Designing a nanobody against CheX

The target is CheX, a chemotaxis phosphatase from Granulicella. Its sequence, which may cover a single domain, is: MTLTDLATPENLEAQIAVATQAFAILAGMEVFPSPPNHAADDDQAAISARIQYMGESQGSLRIECSPSIAFTFTHLVMGVETPGAFNSDVGDAVGELINTIGGNLKGLLSCDTRIDTPEVFAKASEMEVMAPHMQLSCLHFDSAFGAFRLVLSTDFKKDVRGRRVREKKA

The starting binder is a 117-residue nanobody: QVQLAESGGGLVQPGGSLRLSCSASGGIDGLYYVGWYRQAPGKQRELVASIYLLKKIITNYADSVKGRFTISRDNVEKRVYLEMNNLKPEDTAVYYCNALDPLDEYWGQGTQVTVSS

Modelled complex:
């Protein structure tokens, strides 16, 4: 199974299961797939985390959380008072979350793939564009504490002169 | 681009029944979610019923329609239906089909349902 295969309709259930299990196992929090909220406030895009896939598969996974779900998750995982703003506890908890989801999805890949250290941002606009990429899927979730989305992307490979080439399926 | 088409709307008396249908260009096999929303004049659009088209089928209903409406998939015709029974005047609205594939969201143009004596 490749990164591209994970984003096919027949394999989306694997992404959904990994995400829901991560929230349940780490925090005892129930989350479920949901359509996009078109009347949403800024909660859905406020706090972001990303990991990179490297090796035979190249791409990234990111989660974009409303502050309410991120702060509640942090309280449940770390046993601290629910944060009122982004801080190092939120960074650590959401980093653990994306690392758990990303690592479990990596376990479904049939090729030699590594993940890097998670990066967590107080808002998505702080995320640097590192390499050209193509989004493969964008899954939306909801909970009693807010919403999030999970975005899987693949990178374009470069040749020896730095020119872009499309990554082939495994 | 996927194009959604709704059908089955119309005028019906209170207590009557209608079946709405949603179809997609190229069929529904690429979609993992279909939802029916409705919007009455002067009101916000609201979710009525939804179905996730995964290996495990998951359905959801608004409280106002539970026990009266049923959302289902037809594997032969590649359509999603909303069966509406025991219709009430407050069910009068434009009903919209909404769908998701892995990347994008799609909306139909809507079909009118009117429940009146």
């Amino acid at each position: 199974m490749t990164l591209t295969d994970l984003a096919t309709p027949e394999n989306l259930e694997a992404q959904i299961a990994v995400a829901t299990q991560a929230f349940a196992i780490l925090a005892g929090m129930e989350v479920f797939p949901s359509p996009p909220n078109h009347a949403a406030d800024d909660d859905q895009a406020a706090i972001s985390a990303r990991i990179q896939y490297m090796g035979e598969s190249q791409g990234s996974l990111r989660i974009e959380c409303s502050p309410s779900i991120a702060f509640t998750f942090t309280h449940l995982v770390m046993g601290v008072e629910t944060p009122g703003a982004f801080n190092s506890d939120v960074g650590d908890a959401v980093g653990e979350l994306i690392n758990t989801i990303g690592g479990n999805l990596k376990g479904l890949l049939s090729c030699d793939t590594r993940i890097d250290t998670p990066e967590v941002f107080a808002k998505a606009s702080e995320m640097e564009v590192m390499a050209p990429h193509m989004q493969l899927s964008c899954l939306h979730f909801d909970s009693a504490f807010g919403a999030f989305r999970l975005v899987l992307s693949t990178d374009f490979k470069k040749d020896v002169r730095g020119r872009r080439v499309r990554e082939k399926k495994a | 681009q996927v194009q959604l088409a709704e059908s089955g709307g119309g005028l019906v008396q209170p207590g009557g029944s209608l079946r709405l249908s949603c179809s997609a260009s190229g069929g529904i096999d690429g979609l993992y979610y279909v939802g029916w929303y409705r919007q009455a004049p002067g009101k916000q659009r609201e979710l009525v019923a939804s179905i996730y088209l995964l290996k495990k089928i998951i359905t959801n209903y608004a409280d106002s329609v539970k026990g009266r409406f049923t959302i289902s998939r037809d594997n032969v015709e590649k359509r999603v239906y909303l069966e509406m029974n025991n219709l009430k005047p407050e069910d009068t609205a434009v009903y919209y089909c909404n769908a998701l594939d892995p990347l994008d969201e799609y909306w139909g143009q809507g079909t009118q349902v009117t429940v009146s004596s």

The site on CheX spans a helical patch around P9, L12 and E13, a strand from Q135 to H140, and a proline-rich loop around P33 to P36. Numbering is sequential along each chain and follows no antibody scheme. All structures and outcomes here are computed, and none has been checked by experiment. Every swap is made in the binder, on the incumbent, the best design so far.

What happens with P to L at position 102 and L to V at position 103? In CDR3, P102 touches target P9, L12 and S137 and shares a backbone hydrogen bond with C138, while binder L103 lies along target Q135 to S137. The mutant is a far poorer predicted binder, with no reliable placement on CheX. The pair may disturb how CDR3 meets the strand.

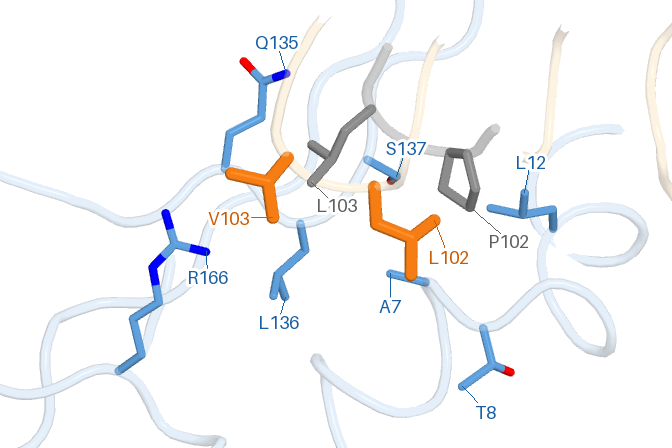
The swaps at 102 and 103 near target L12 and Q135 to S137, with old side chains gray, new ones orange and target residues blue. Dashes in these pictures mark polar contacts in a single prediction; the discussion ignores those that don't recur across predictions.

How about Y to V at position 32 and Y to R at position 33? The first of these CDR1 tyrosines rests on target L12 and L139, the second on P35. This mutant underperforms heavily in silico. No dependable complex emerges, plausibly because two rings that covered nonpolar surface are gone.

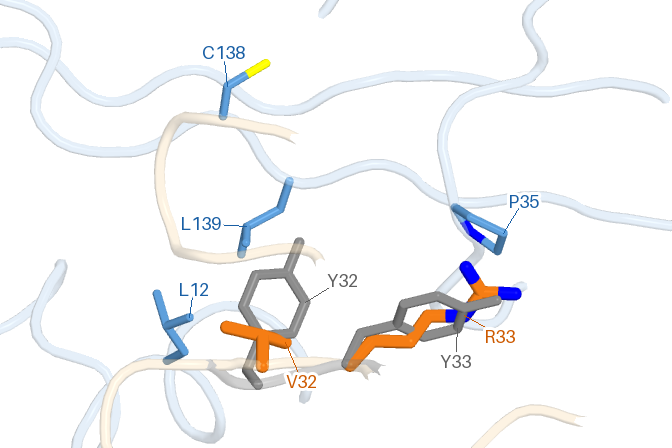
The swaps at 32 and 33, with target L12, P35 and L139.

What follows from Y to L at position 52 and P to R at position 102? Y52, in CDR2, touches target P33 and hydrogen-bonds to the backbone of P33 and S34, while binder P102 bridges helix and strand. The result is a better predicted binder and becomes the incumbent. L52 keeps only the contact with target P33. R102 retains target L12 and the C138 bond and adds a hydrogen bond to the L136 backbone. Binder Y32 gains target I16 and a bond to the H140 backbone, and binder N98 meets target P35, though some CDR3 contacts lapse. Arginine's long, hydrogen-donating side chain may secure the strand, but either swap could be responsible.

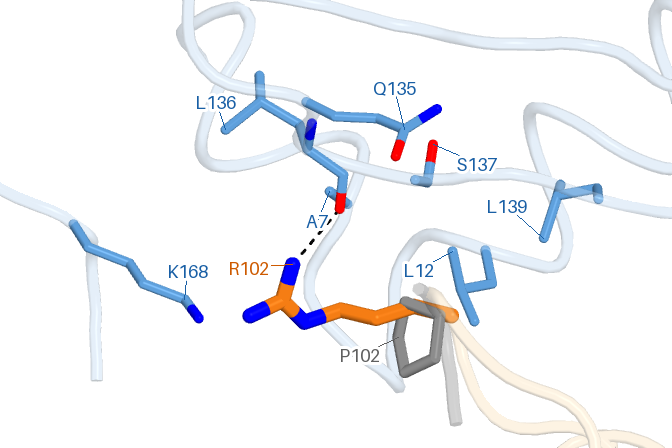
P to R at position 102, among target L12, L136 and S137.

Where do G to Y at position 30 and L to F at position 103 lead? G30, in CDR1, grazes target P9, and binder L103 touches target Q135 and S137. The mutant underperforms in silico. Y30 settles against target P9 and F103 against target L136, while R102 trades its bond to the target's L136 backbone for one to A7. The bulkier residue at 103 may draw the arginine off the strand.

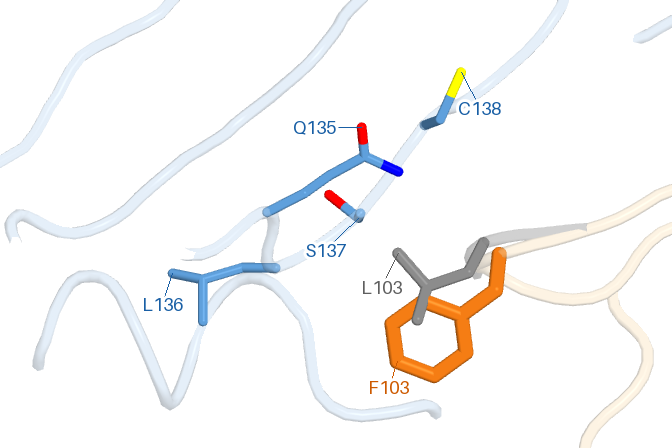
L to F at position 103, beside target Q135 to C138.

What is the effect of N to D at position 98 and E to L at position 105? In CDR3, N98 touches target P35, and E105 touches target P36 and hydrogen-bonds to H38. A poorer predicted binder results. D98 only brushes target P35, L105 moves onto that proline without the H38 bond, and binder L103 leaves target Q135. Losing the bond or putting a charge beside the proline could each carry a cost.

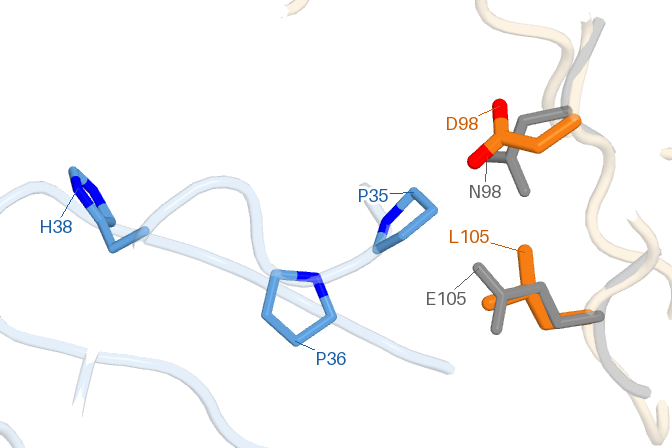
The swaps at 98 and 105, with target P35, P36 and H38.

How does the binder take Y to W at position 33 and L to P at position 52? The old residues touch target P35 and P33, respectively. It underperforms by a wide margin in silico. W33 spreads over target P33 to S34 and P35, but P52 makes no lasting contact and binder N98 loses target P35. Proline may distort CDR2, or tryptophan may crowd its neighbors.

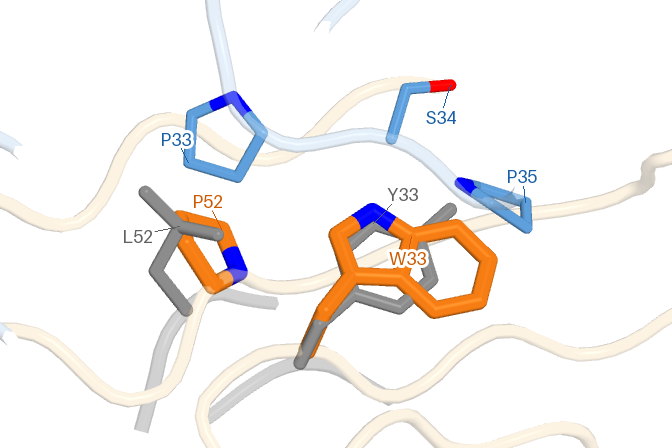
The swaps at 33 and 52, against target P33, S34 and P35.

What about K to R at position 56 and R to P at position 102? K56, in CDR2, scarcely reaches target E13, while R102 touches target L12 and bonds to L136 and C138. This is a poorer predicted binder. R56 stays peripheral. P102 keeps target L12 and the C138 bond and touches S137, but the L136 bond disappears, as does the one from binder Y32 to target H140. Since little changes at 56, the arginine at 102 probably matters, although it is not tested alone.

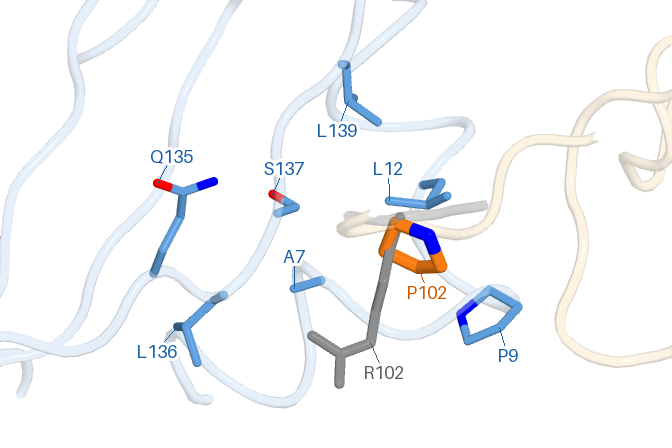
R to P at position 102, near target L12, L136 and S137.

What comes of K to P at position 55 and L to W at position 100? The backbone of K55, in CDR2, hydrogen-bonds to target E13, and L100, in CDR3, sits against target P35 and H140. In silico the mutant underperforms severely, and its position on CheX is uncertain. Proline has no backbone NH to donate, and tryptophan may be too large for the space between loop and strand.

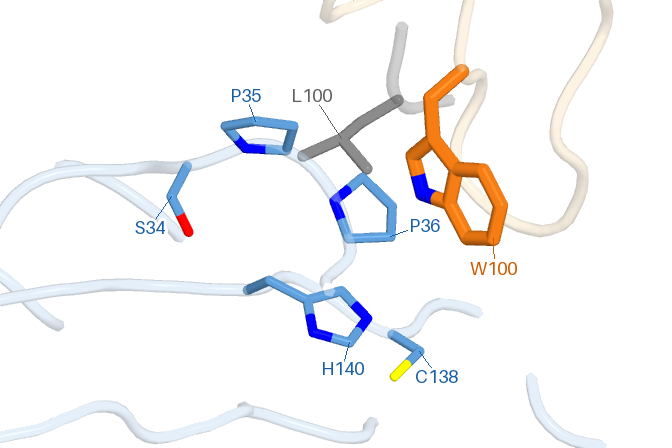
L to W at position 100, with target P35, P36 and H140.

How do Y to N at position 33 and R to E at position 102 fare? Y33 covers target P35, and R102 engages target L12, L136 and C138. They give a much poorer predicted binder with no trustworthy pose. Asparagine offers little surface to a proline, and glutamate cannot donate arginine's side-chain hydrogen bond, so both may contribute.

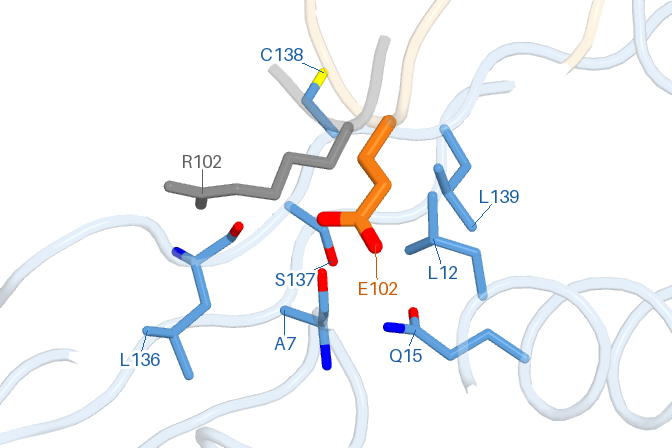
R to E at position 102, near target L12, L136 and C138.

And Y to D at position 33 with E to I at position 105? Y33 leans on target P35, while E105 contacts target P36 and H38. Again the mutant falls far behind in silico and cannot be placed with confidence. A likely contributor is the small charged group replacing a ring against proline.

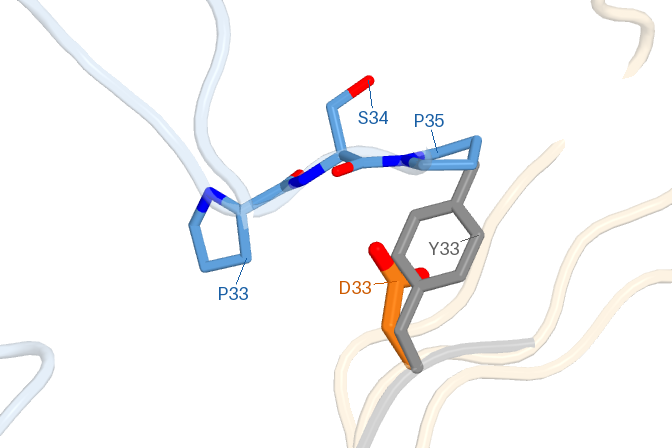
Y to D at position 33, beside target P33, S34 and P35.

What if the swaps are Y to F at position 33 and E to Y at position 105? The same contacts with target P35, P36 and H38 are involved. This mutant outperforms the incumbent in silico and replaces it. F33 spans target P33 to P35, and Y105 covers target P35, P36 and H140. In the binder's framework, Y37 now touches target N37 and R45 hydrogen-bonds to it. Binder Y32 loses its bond to target H140, and L103 its strand contacts. Aromatic faces stack well on prolines, which may explain the pair's net gain.

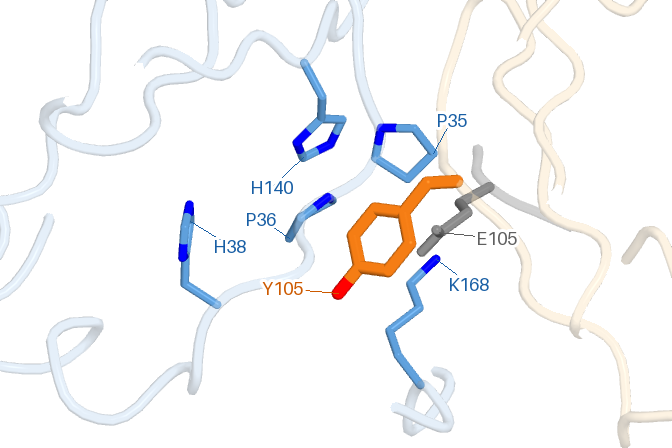
E to Y at position 105, among target P35, P36, H38 and H140.

What do I to T at position 28 and G to Y at position 30 do? Neither CDR1 residue is in sustained contact with CheX. The mutant is a far poorer predicted binder. The new residues make no steady contact either, yet the pose shifts and binder R45 loses a hydrogen bond to target N37. Local contacts do not explain this, though I28 might support the shape of CDR1.

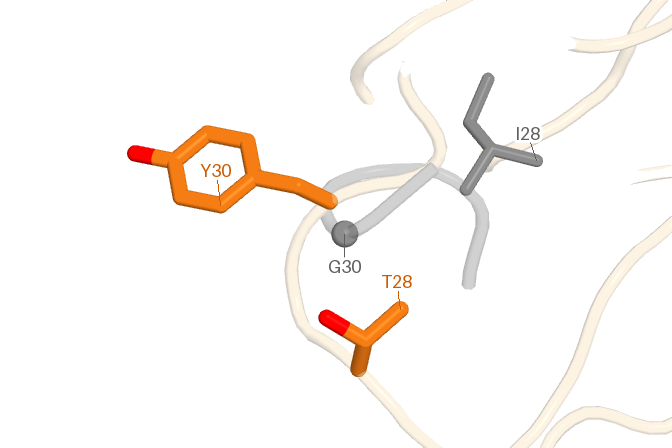
I to T at position 28 and G to Y at position 30 in the binder.

How does G to Y at position 30 work out alongside V to Y at position 34? V34, also in CDR1, likewise has no steady hold on the target. The pair outperforms in silico, making this the new incumbent. Y30 rests on target P9, while Y34 has no regular target partner. Tyrosine at 30 also appears in two poorer mutants, so its value seems to depend on the accompanying swap, and Y34 may act within the nanobody.

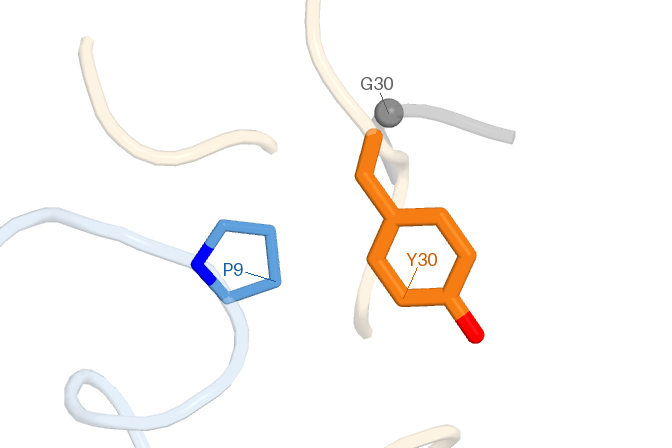
G to Y at position 30, next to target P9.

What results from L to Y at position 100 and R to I at position 102? L100 now lies along target P33 to P35, and R102 still engages target L12, L136 and C138. The mutant greatly underperforms in silico, leaving no convincing complex. Tyrosine may crowd the loop, and isoleucine's side chain cannot hydrogen-bond to the strand.

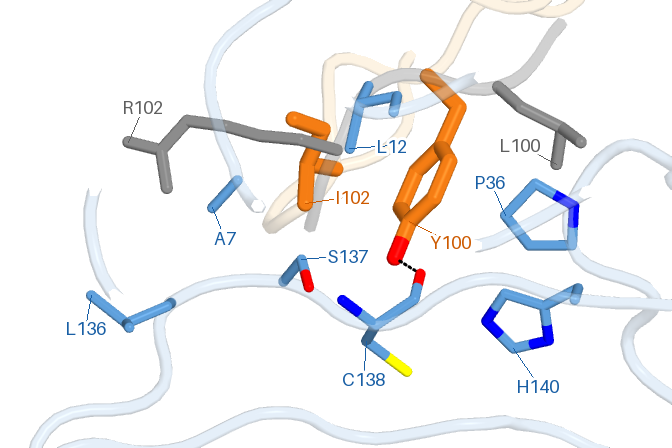
The swaps at 100 and 102, with target L12, P36, L136 and H140.

What happens with Y to N at position 32 and F to S at position 33? Y32 covers target L12, I16 and L139, and F33 covers target P33 to P35. This is a much poorer predicted binder, without a reliable pose. Small polar side chains probably leave both patches uncovered.

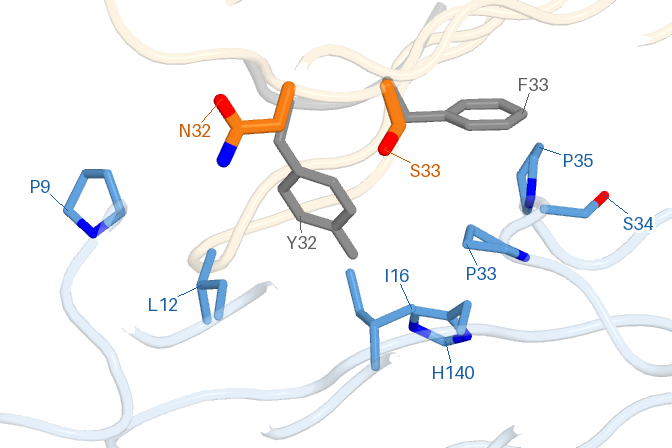
The swaps at 32 and 33, near target L12, I16 and P33 to P35.

The best design carries Y30, F33, Y34, L52, R102 and Y105, and is a far better predicted binder than the start, with a confidently modelled interface: QVQLAESGGGLVQPGGSLRLSCSASGGIDYLYFYGWYRQAPGKQRELVASILLLKKIITNYADSVKGRFTISRDNVEKRVYLEMNNLKPEDTAVYYCNALDRLDYYWGQGTQVTVSS

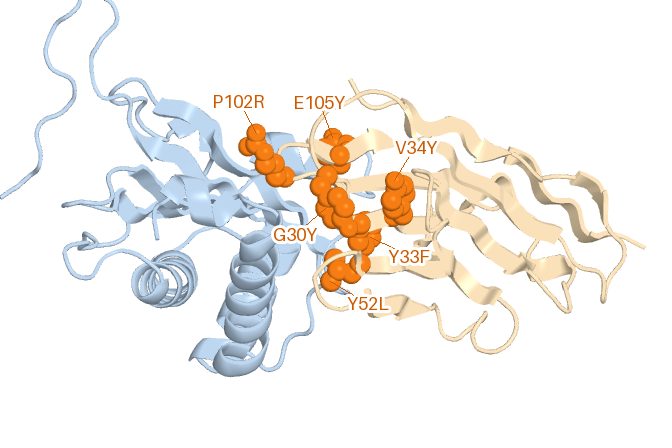
The whole final complex, with CheX pale blue, the nanobody pale orange and side chains that differ from the start as orange spheres.

The predictions favor a binder that covers the target's prolines with rings and hydrogen-bonds to its strand, though paired swaps leave individual credit uncertain. On the target loop, they favor aromatic binder residues F33 and Y105 with leucines at 52 and 100, supported by N98 and framework Y37, R45 and W107. On the strand, they favor R102, which bonds to the backbone of target L136 and C138. On the helical patch, binder Y32 covers target L12 and I16, Y30 meets target P9, and L54 and the K55 backbone engage target E13.

The predictions disfavor mutants with small or charged residues at 32 and 33, proline at 52 or 55, large rings at 100, leucine, isoleucine or glutamate at 102, or aliphatic residues at 105. Positions away from the target also deserve care, since swaps at 28 and 34 accompany opposite outcomes without any steady contact of their own.